Student: The target is a winged helix-turn-helix domain-containing protein from Aurantimonas coralicida.

Target sequence: MIGREDLWAEIILNLYVGRDSAISIARLIERIRAHGSSDYSRLGLSTVRAHIIGLQKAGFGILTSPRVGVWMAADDDERLDVIEELRGQVHALERRMAAINQGKCALRTCRAELPEKVLRRRGLYCSPGHRYQAAIGRGKS

Starting nanobody, numbered sequentially: EVQLVESGGGLVQTGDSLRLSCAASGSTSSIYVMAWFRQAPGKQRELVARVLRSGDTYYADFAKVRFTISRDTAKQTVYLQMSSLRPEDTAVYYCAVIDRFRLYWGQGTQVTVSS

Tutor: Every structure and binding outcome here is computed, and none has been checked by experiment.

Student: Is the Tyr32Val, Tyr58Asp, Phe101Tyr mutant worse at binding than the starting design?

Tutor: Yes, it is predicted to be worse, with no reliable placement on the target. Originally, Tyr32 in CDR1 rests against target Glu5 and Ala9, Tyr58 in CDR2 hydrogen-bonds to target His35, and Phe101 in CDR3 only grazes the surface. Shrinking both tyrosines may cost those contacts.

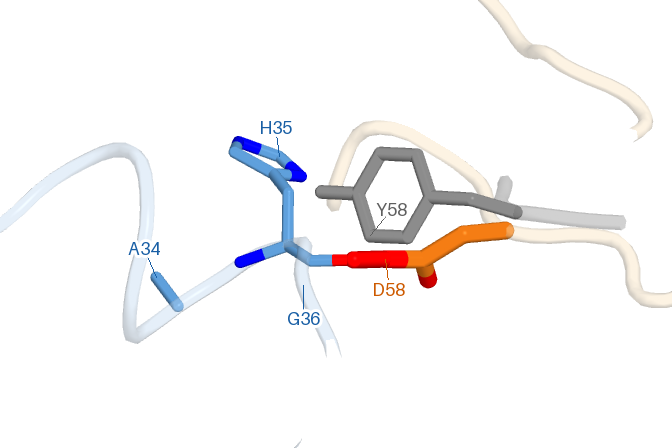
Tyr58Asp near target Ala34, His35 and Gly36, with the old side chain gray, the new one orange and target residues blue. These views use one predicted model apiece and draw its polar contacts as dashes; the text follows the consensus of the predictions, so the two can differ.

Student: Do Ala35Leu, Arg53Leu and Tyr58Ser make it a weaker binder?

Tutor: Yes, much weaker by prediction, and no dependable pose emerges. Ala35 and Arg53 only brush target Leu13 and Glu5, respectively. Serine lacks the ring that Tyr58 lays against target His35, but the blame could lie with any of the three.

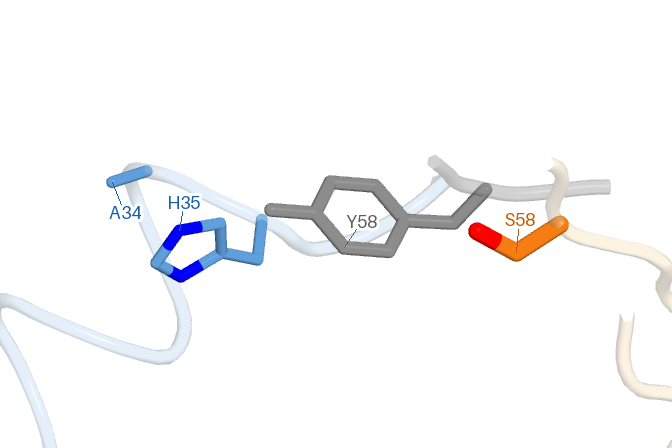
Tyr58Ser beside target Ala34 and His35.

Student: Is the interaction likely to be reinforced by Tyr58Lys, Arg100Lys and Phe101Pro?

Tutor: Yes, reinforcement is predicted, and this becomes the working design. The pose shifts, and position 58 trades target His35 for a salt bridge with target Glu10, which binder Arg50 releases. Position 100 gives up its bridge to target Glu5, hydrogen-bonding instead to the backbone of target Ala58. Pro101 meets target Phe60 and makes a backbone hydrogen bond with target Gly61. CDR3 seems better seated on that loop, though the mutations share the credit.

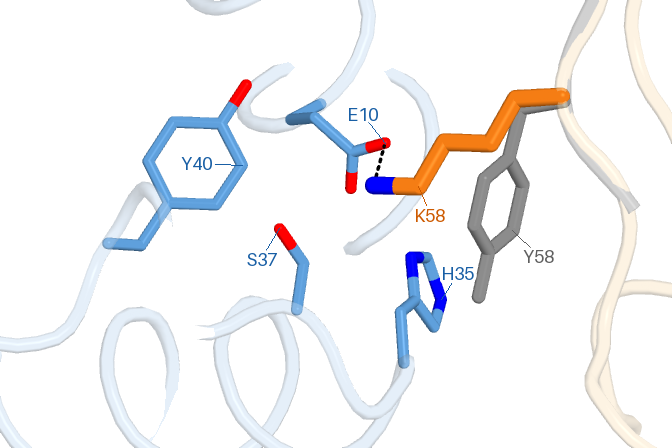
Tyr58Lys with target Glu10, His35, Ser37 and Tyr40, the old binder laid onto the new pose.

Student: Would Leu52Phe, Ile98Met and Leu103Tyr count as affinity maturation?

Tutor: No, predicted affinity erodes sharply, leaving no trustworthy pose. In the working design, Leu52 lies against target Glu5 and Asp6, Ile98 against target Ile12, Leu13 and Phe60, and Leu103 against target Ile12, Val17 and Met72. Reshaping both CDR3 side chains may spoil their fit to that hydrophobic patch.

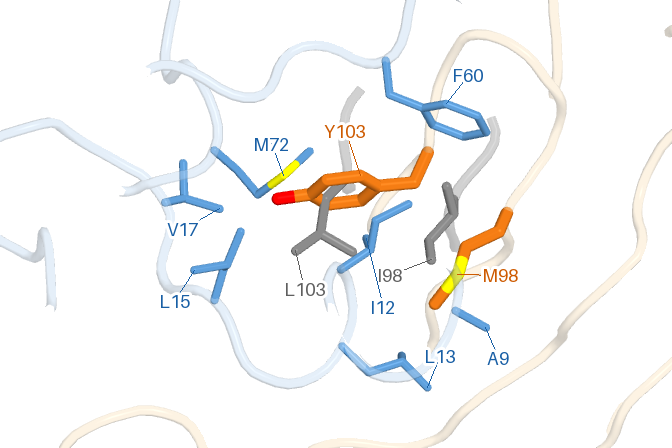
Ile98Met and Leu103Tyr near target Ile12, Leu13, Val17, Phe60 and Met72.

Student: If the working design acquires Tyr32Ile, Leu52Thr and Lys100Arg, which way does binding move?

Tutor: Most likely far downward, as the prediction settles on no convincing arrangement. The mutations replace Tyr32, which touches target Glu5, Trp8, Ala9 and Phe60, together with Leu52 on the same helix and Lys100 on the target's Phe60 loop. Which change matters most is unclear.

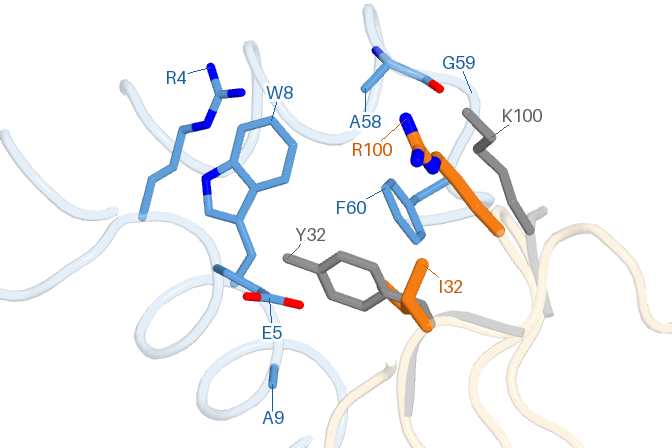
Tyr32Ile and Lys100Arg near target Glu5, Trp8, Ala58 and Phe60, the mutant laid onto the earlier pose.

Student: Is the Lys58Thr, Lys100Phe, Leu103Met mutant a poorer binder?

Tutor: Yes, it is predicted to be poorer. In a shifted pose, Thr58 hydrogen-bonds to the backbone of target His35, and the bridge to target Glu10 is gone. Phe100 spreads over target Glu5, Trp8, Ala9 and Phe60, while Met103 retains only target Ile12. The new aromatic contacts apparently cannot offset the losses.

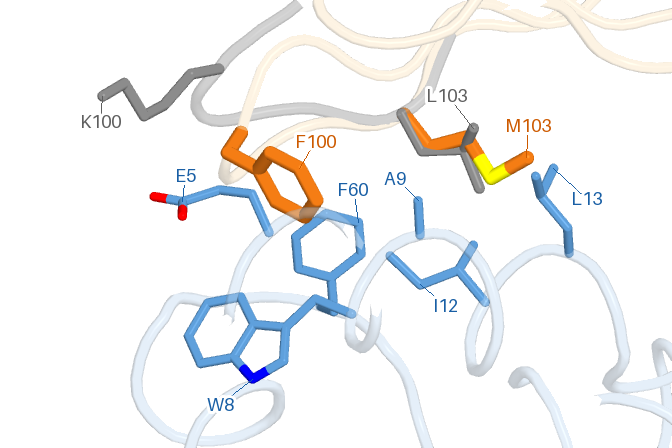
Lys100Phe and Leu103Met with target Trp8, Ala9, Ile12 and Phe60, the old binder laid onto the new pose.

Student: Do Leu52Phe and Arg102His weaken binding?

Tutor: No, predicted binding is stronger, and both are kept. As the pose shifts, position 52 moves from target Glu5 and Asp6 to Asp6 and Ala9, where the small alanine may leave room for a ring. Position 102 is marginal with either residue, and framework Gln44 gains a hydrogen bond to target Tyr16. So Phe52, earlier part of a losing mutant, is acceptable in different company.

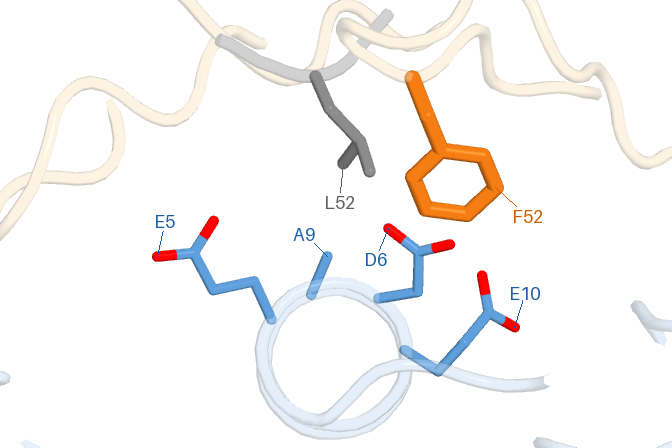
Leu52Phe beside target Glu5, Asp6, Ala9 and Glu10.

Student: Are Phe52Thr and Lys58Ile likely to reinforce the interaction?

Tutor: No, they are expected to undermine it badly, and the mutant's position is uncertain. Threonine cannot cover the target helix as Phe52 does, and isoleucine cannot make the salt bridge that Lys58 now forms with target Asp39. Either loss could be responsible.

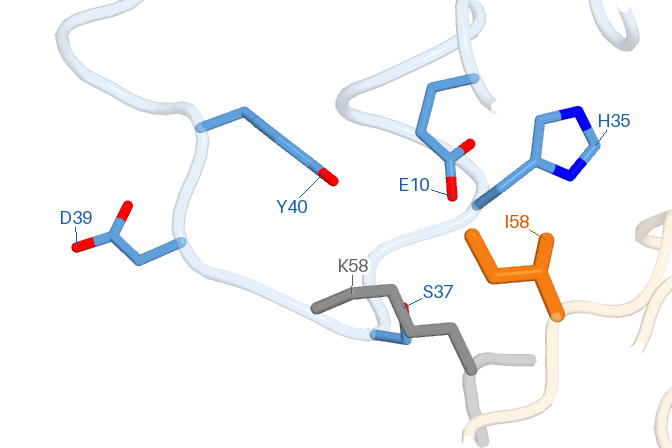
Lys58Ile near target Glu10, His35, Asp39 and Tyr40.

Student: Would Phe52His, Ile98Val and Leu103Phe mature affinity?

Tutor: No, computed affinity falls steeply, without a credible pose. Histidine makes the ring at 52 more polar, valine shortens the side chain touching target Ala9, Ile12, Leu13 and Phe60, and phenylalanine adds bulk beside target Ile12. The changes look conservative, which suggests that fit matters closely somewhere among them.

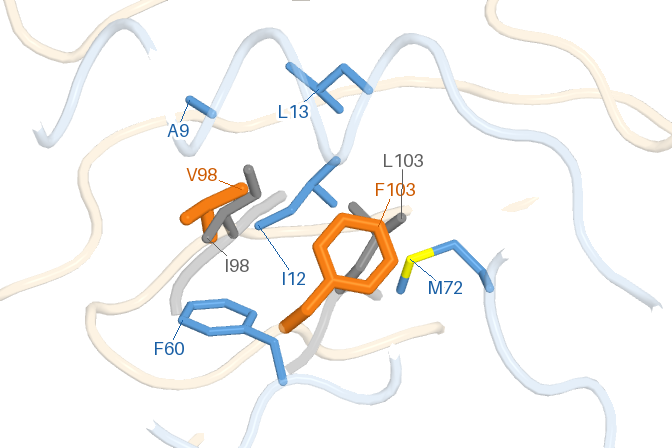
Ile98Val and Leu103Phe near target Ala9, Ile12, Leu13 and Phe60.

Student: Suppose the working design takes Ile98Met alone. Where does binding go?

Tutor: Sharply downward in the prediction. Met98 still reaches target Ala9, Ile12 and Phe60 but misses Leu13. Binder Ala35 also loses that leucine, and Gln44 loses its hydrogen bond to target Tyr16. Since this mutation stands alone, I infer that the patch suits isoleucine's branched shape, and that hydrophobicity is not enough.

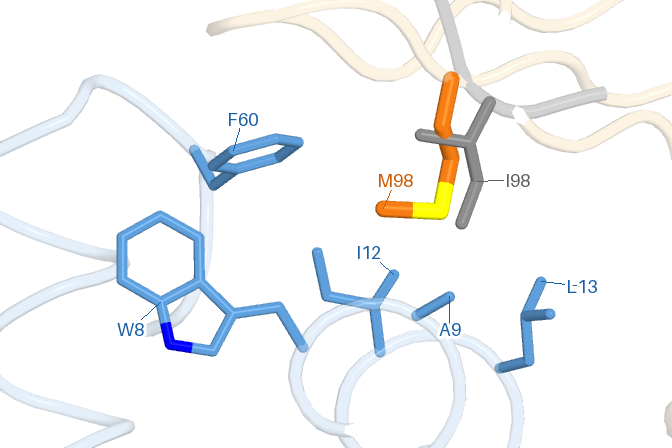
Ile98Met among target Trp8, Ala9, Ile12, Leu13 and Phe60.

Student: Is the Asp99Glu mutant worse than the working design?

Tutor: No, it is predicted to bind better, so Glu99 stays. Neither acid keeps a lasting hold on the target from this CDR3 position, and the contacts do not explain the gain.

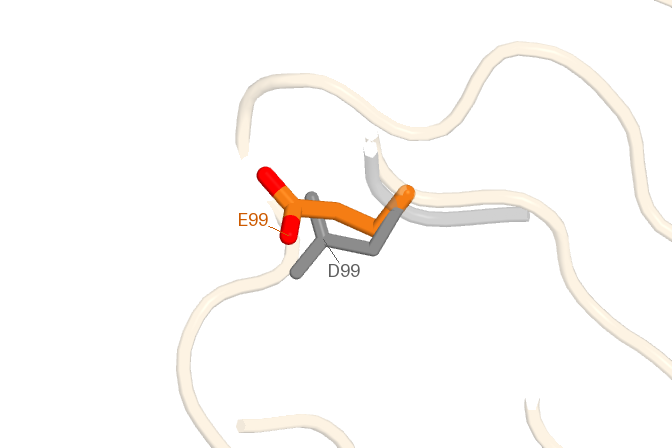
Asp99Glu, with no target residue close enough to draw.

Student: Do Lys58Tyr, Glu99Ser and Pro101Asn make a weaker binder?

Tutor: Yes, a far weaker one is predicted. Position 58 abandons target Asp39 and Tyr40 for His35, while position 99 remains out of contact. Asn101 gains a hydrogen bond to the backbone of target Ala58 but leaves Gly59, and binder Val33 and Ala35 slip off target Leu13. Losing lysine's charge or proline's rigidity could contribute.

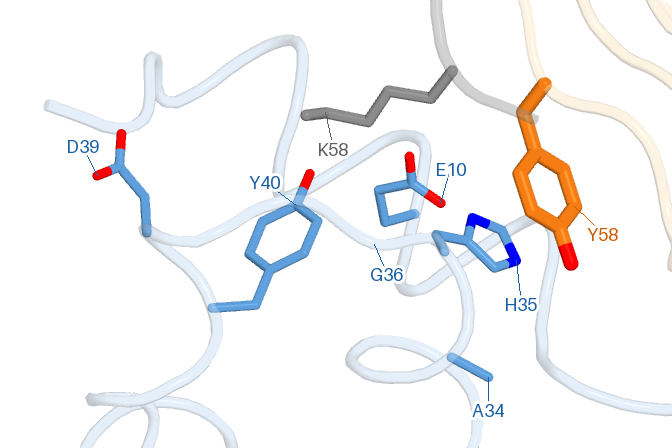
Lys58Tyr near target Glu10, His35, Asp39 and Tyr40.

Student: Should Tyr32Phe and Lys58Phe reinforce the interaction?

Tutor: No, the prediction has it severely undermined. Phe32 adds target Ala9 and Phe60 to the existing Glu5 contact, but Phe58 exchanges the bridge to target Asp39 for contact with Ala34 and His35. Binder Arg50 also loses target His35. The missing positive charge is a plausible cause, although it is not isolated.

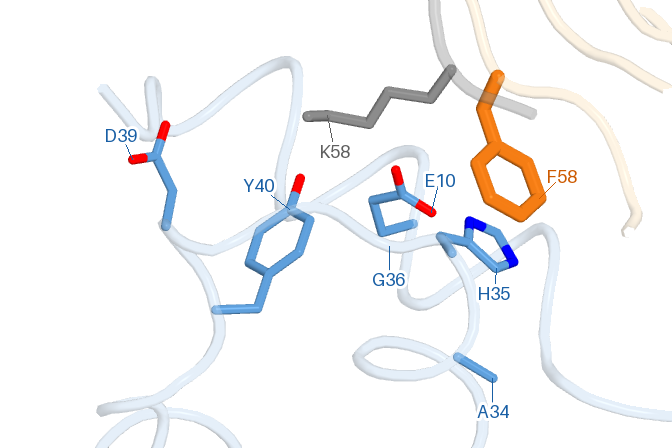
Lys58Phe near target Ala34, His35, Asp39 and Tyr40.

Student: Would Lys58Tyr, Lys100Arg and Pro101Asn be affinity-maturing?

Tutor: No, modelled affinity drops greatly, and no pose can be trusted. Tyrosine again removes the charge facing target Asp39, and both CDR3 mutations alter residues lying against target Phe60. Keeping Glu99 this time does not rescue the combination of Tyr58 and Asn101.

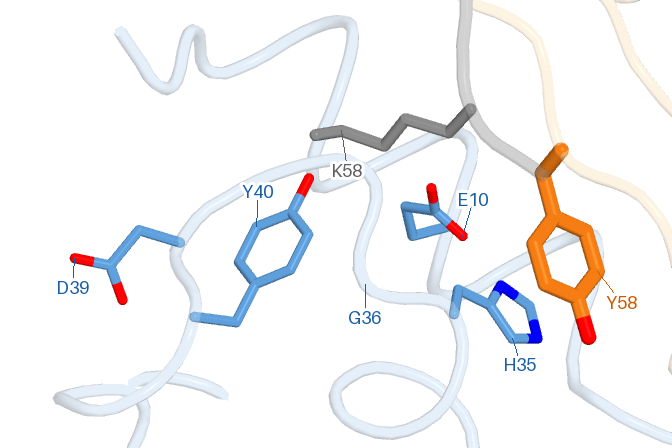
Lys58Tyr near target Glu10, His35, Gly36 and Asp39.

Student: With Thr57Ile added, which direction would binding take?

Tutor: Probably none: predicted binding stays about flat, and the working design keeps threonine. Neither side chain at this CDR2 position engages the target consistently. Binder Ser54 gains a hydrogen bond to target Asp6, without evident benefit.

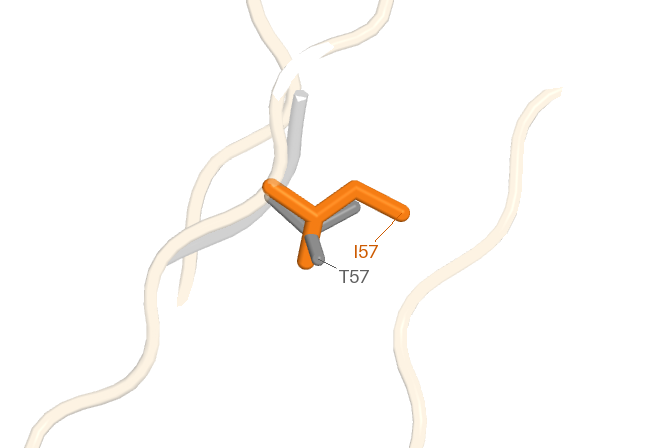
Thr57Ile, with no target residue within drawing range.

Student: Does the Tyr32Ile, Val33Ala, Thr57Ile mutant bind worse?

Tutor: No, it is predicted to bind better, and all three are carried forward. Binder Ile32 keeps the contact with target Glu5, Ala33 largely withdraws from target Ala9 and Leu13, and Ile57 stays clear. Lys58 gains a bridge to target Glu10 and a hydrogen bond to the backbone of the target's own Ile32, while Arg50 releases target His35. Since Thr57Ile alone changes little, the smaller CDR1 side chains may be letting CDR2 settle more favorably.

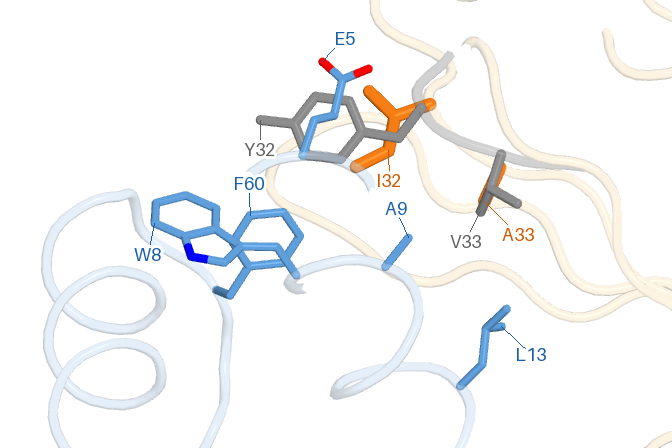
Tyr32Ile and Val33Ala near target Glu5, Ala9 and Leu13.

Student: Do Arg50Gly, Phe52Ser and Tyr59Ile weaken the binder?

Tutor: Yes, it is computed to be much weaker. Glycine forfeits Arg50's bridge to target Glu10 and its contact with Leu13. Ser52 hydrogen-bonds to target Asp6 but no longer covers Ala9 and Glu10, and position 59 still just skims target His35. The shifted pose also brings binder Asp56 near target Asp6 and Glu10, where like charges probably repel.

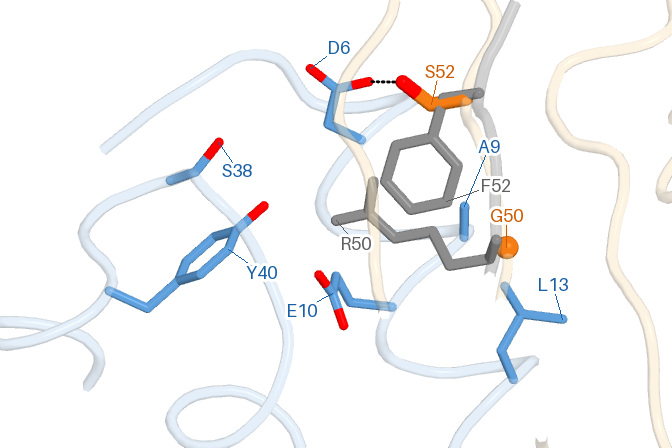
Phe52Ser and Arg50Gly near target Asp6, Ala9, Glu10 and Leu13.

Student: Are Asp56Ser and Tyr59Ser likely to reinforce the interaction?

Tutor: No, it is predicted to stay much the same, so neither is kept. Ser56 loses the hydrogen bond to target Ser38 and only brushes Asp6, while position 59 remains at the fringe of target His35. Both CDR2 positions seem tolerant.

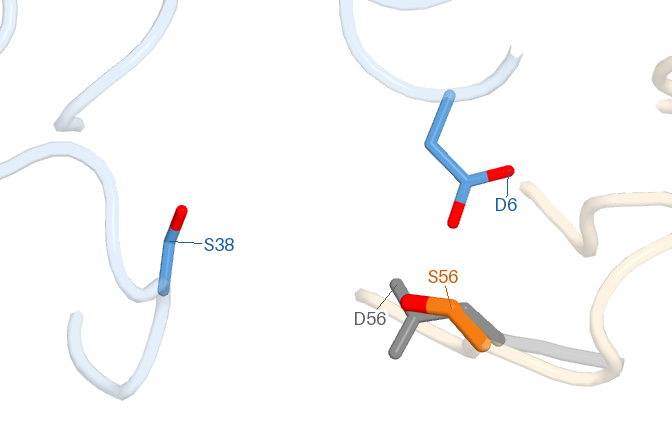
Asp56Ser near target Asp6 and Ser38.

Student: Which design is best overall?

Tutor: The one combining Tyr32Ile, Val33Ala, Leu52Phe, Thr57Ile, Tyr58Lys, Asp99Glu, Arg100Lys, Phe101Pro and Arg102His. It is predicted to bind far better than the start, with a confidently modelled interface.

Final sequence: EVQLVESGGGLVQTGDSLRLSCAASGSTSSIIAMAWFRQAPGKQRELVARVFRSGDIKYADFAKVRFTISRDTAKQTVYLQMSSLRPEDTAVYYCAVIEKPHLYWGQGTQVTVSS

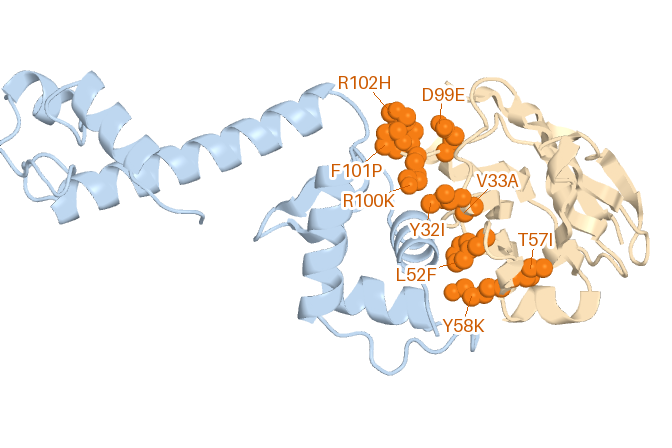
The final complex, with the target pale blue, the binder pale orange and side chains differing from the start as orange spheres.

Student: What does this target want from a binder?

Tutor: The predictions favor positive charges facing its acidic helix: binder Arg50 and Lys58 at target Glu10, and Arg53 at target Glu5. Phe52 covers the same helix, and Ser54 hydrogen-bonds to target Asp6. They also favor well-fitted hydrophobic residues, with binder Ile98 against target Ala9, Ile12, Leu13 and Phe60, Leu103 on Ile12, and Ala35 and Phe37 on Leu13. Binder Lys100 and Pro101 lie along the target's Phe60 loop, while framework Ala60, Asp61 and Lys64 hold target His35. Glu99 is preferred over aspartate for reasons the contacts leave open.

The clearest thing to avoid is methionine at binder position 98. The predictions also disfavor replacing Lys58, putting polar residues at 52, swapping Leu103 for an aromatic, and bringing acids near target Asp6 and Glu10, though that evidence all comes from combined mutations.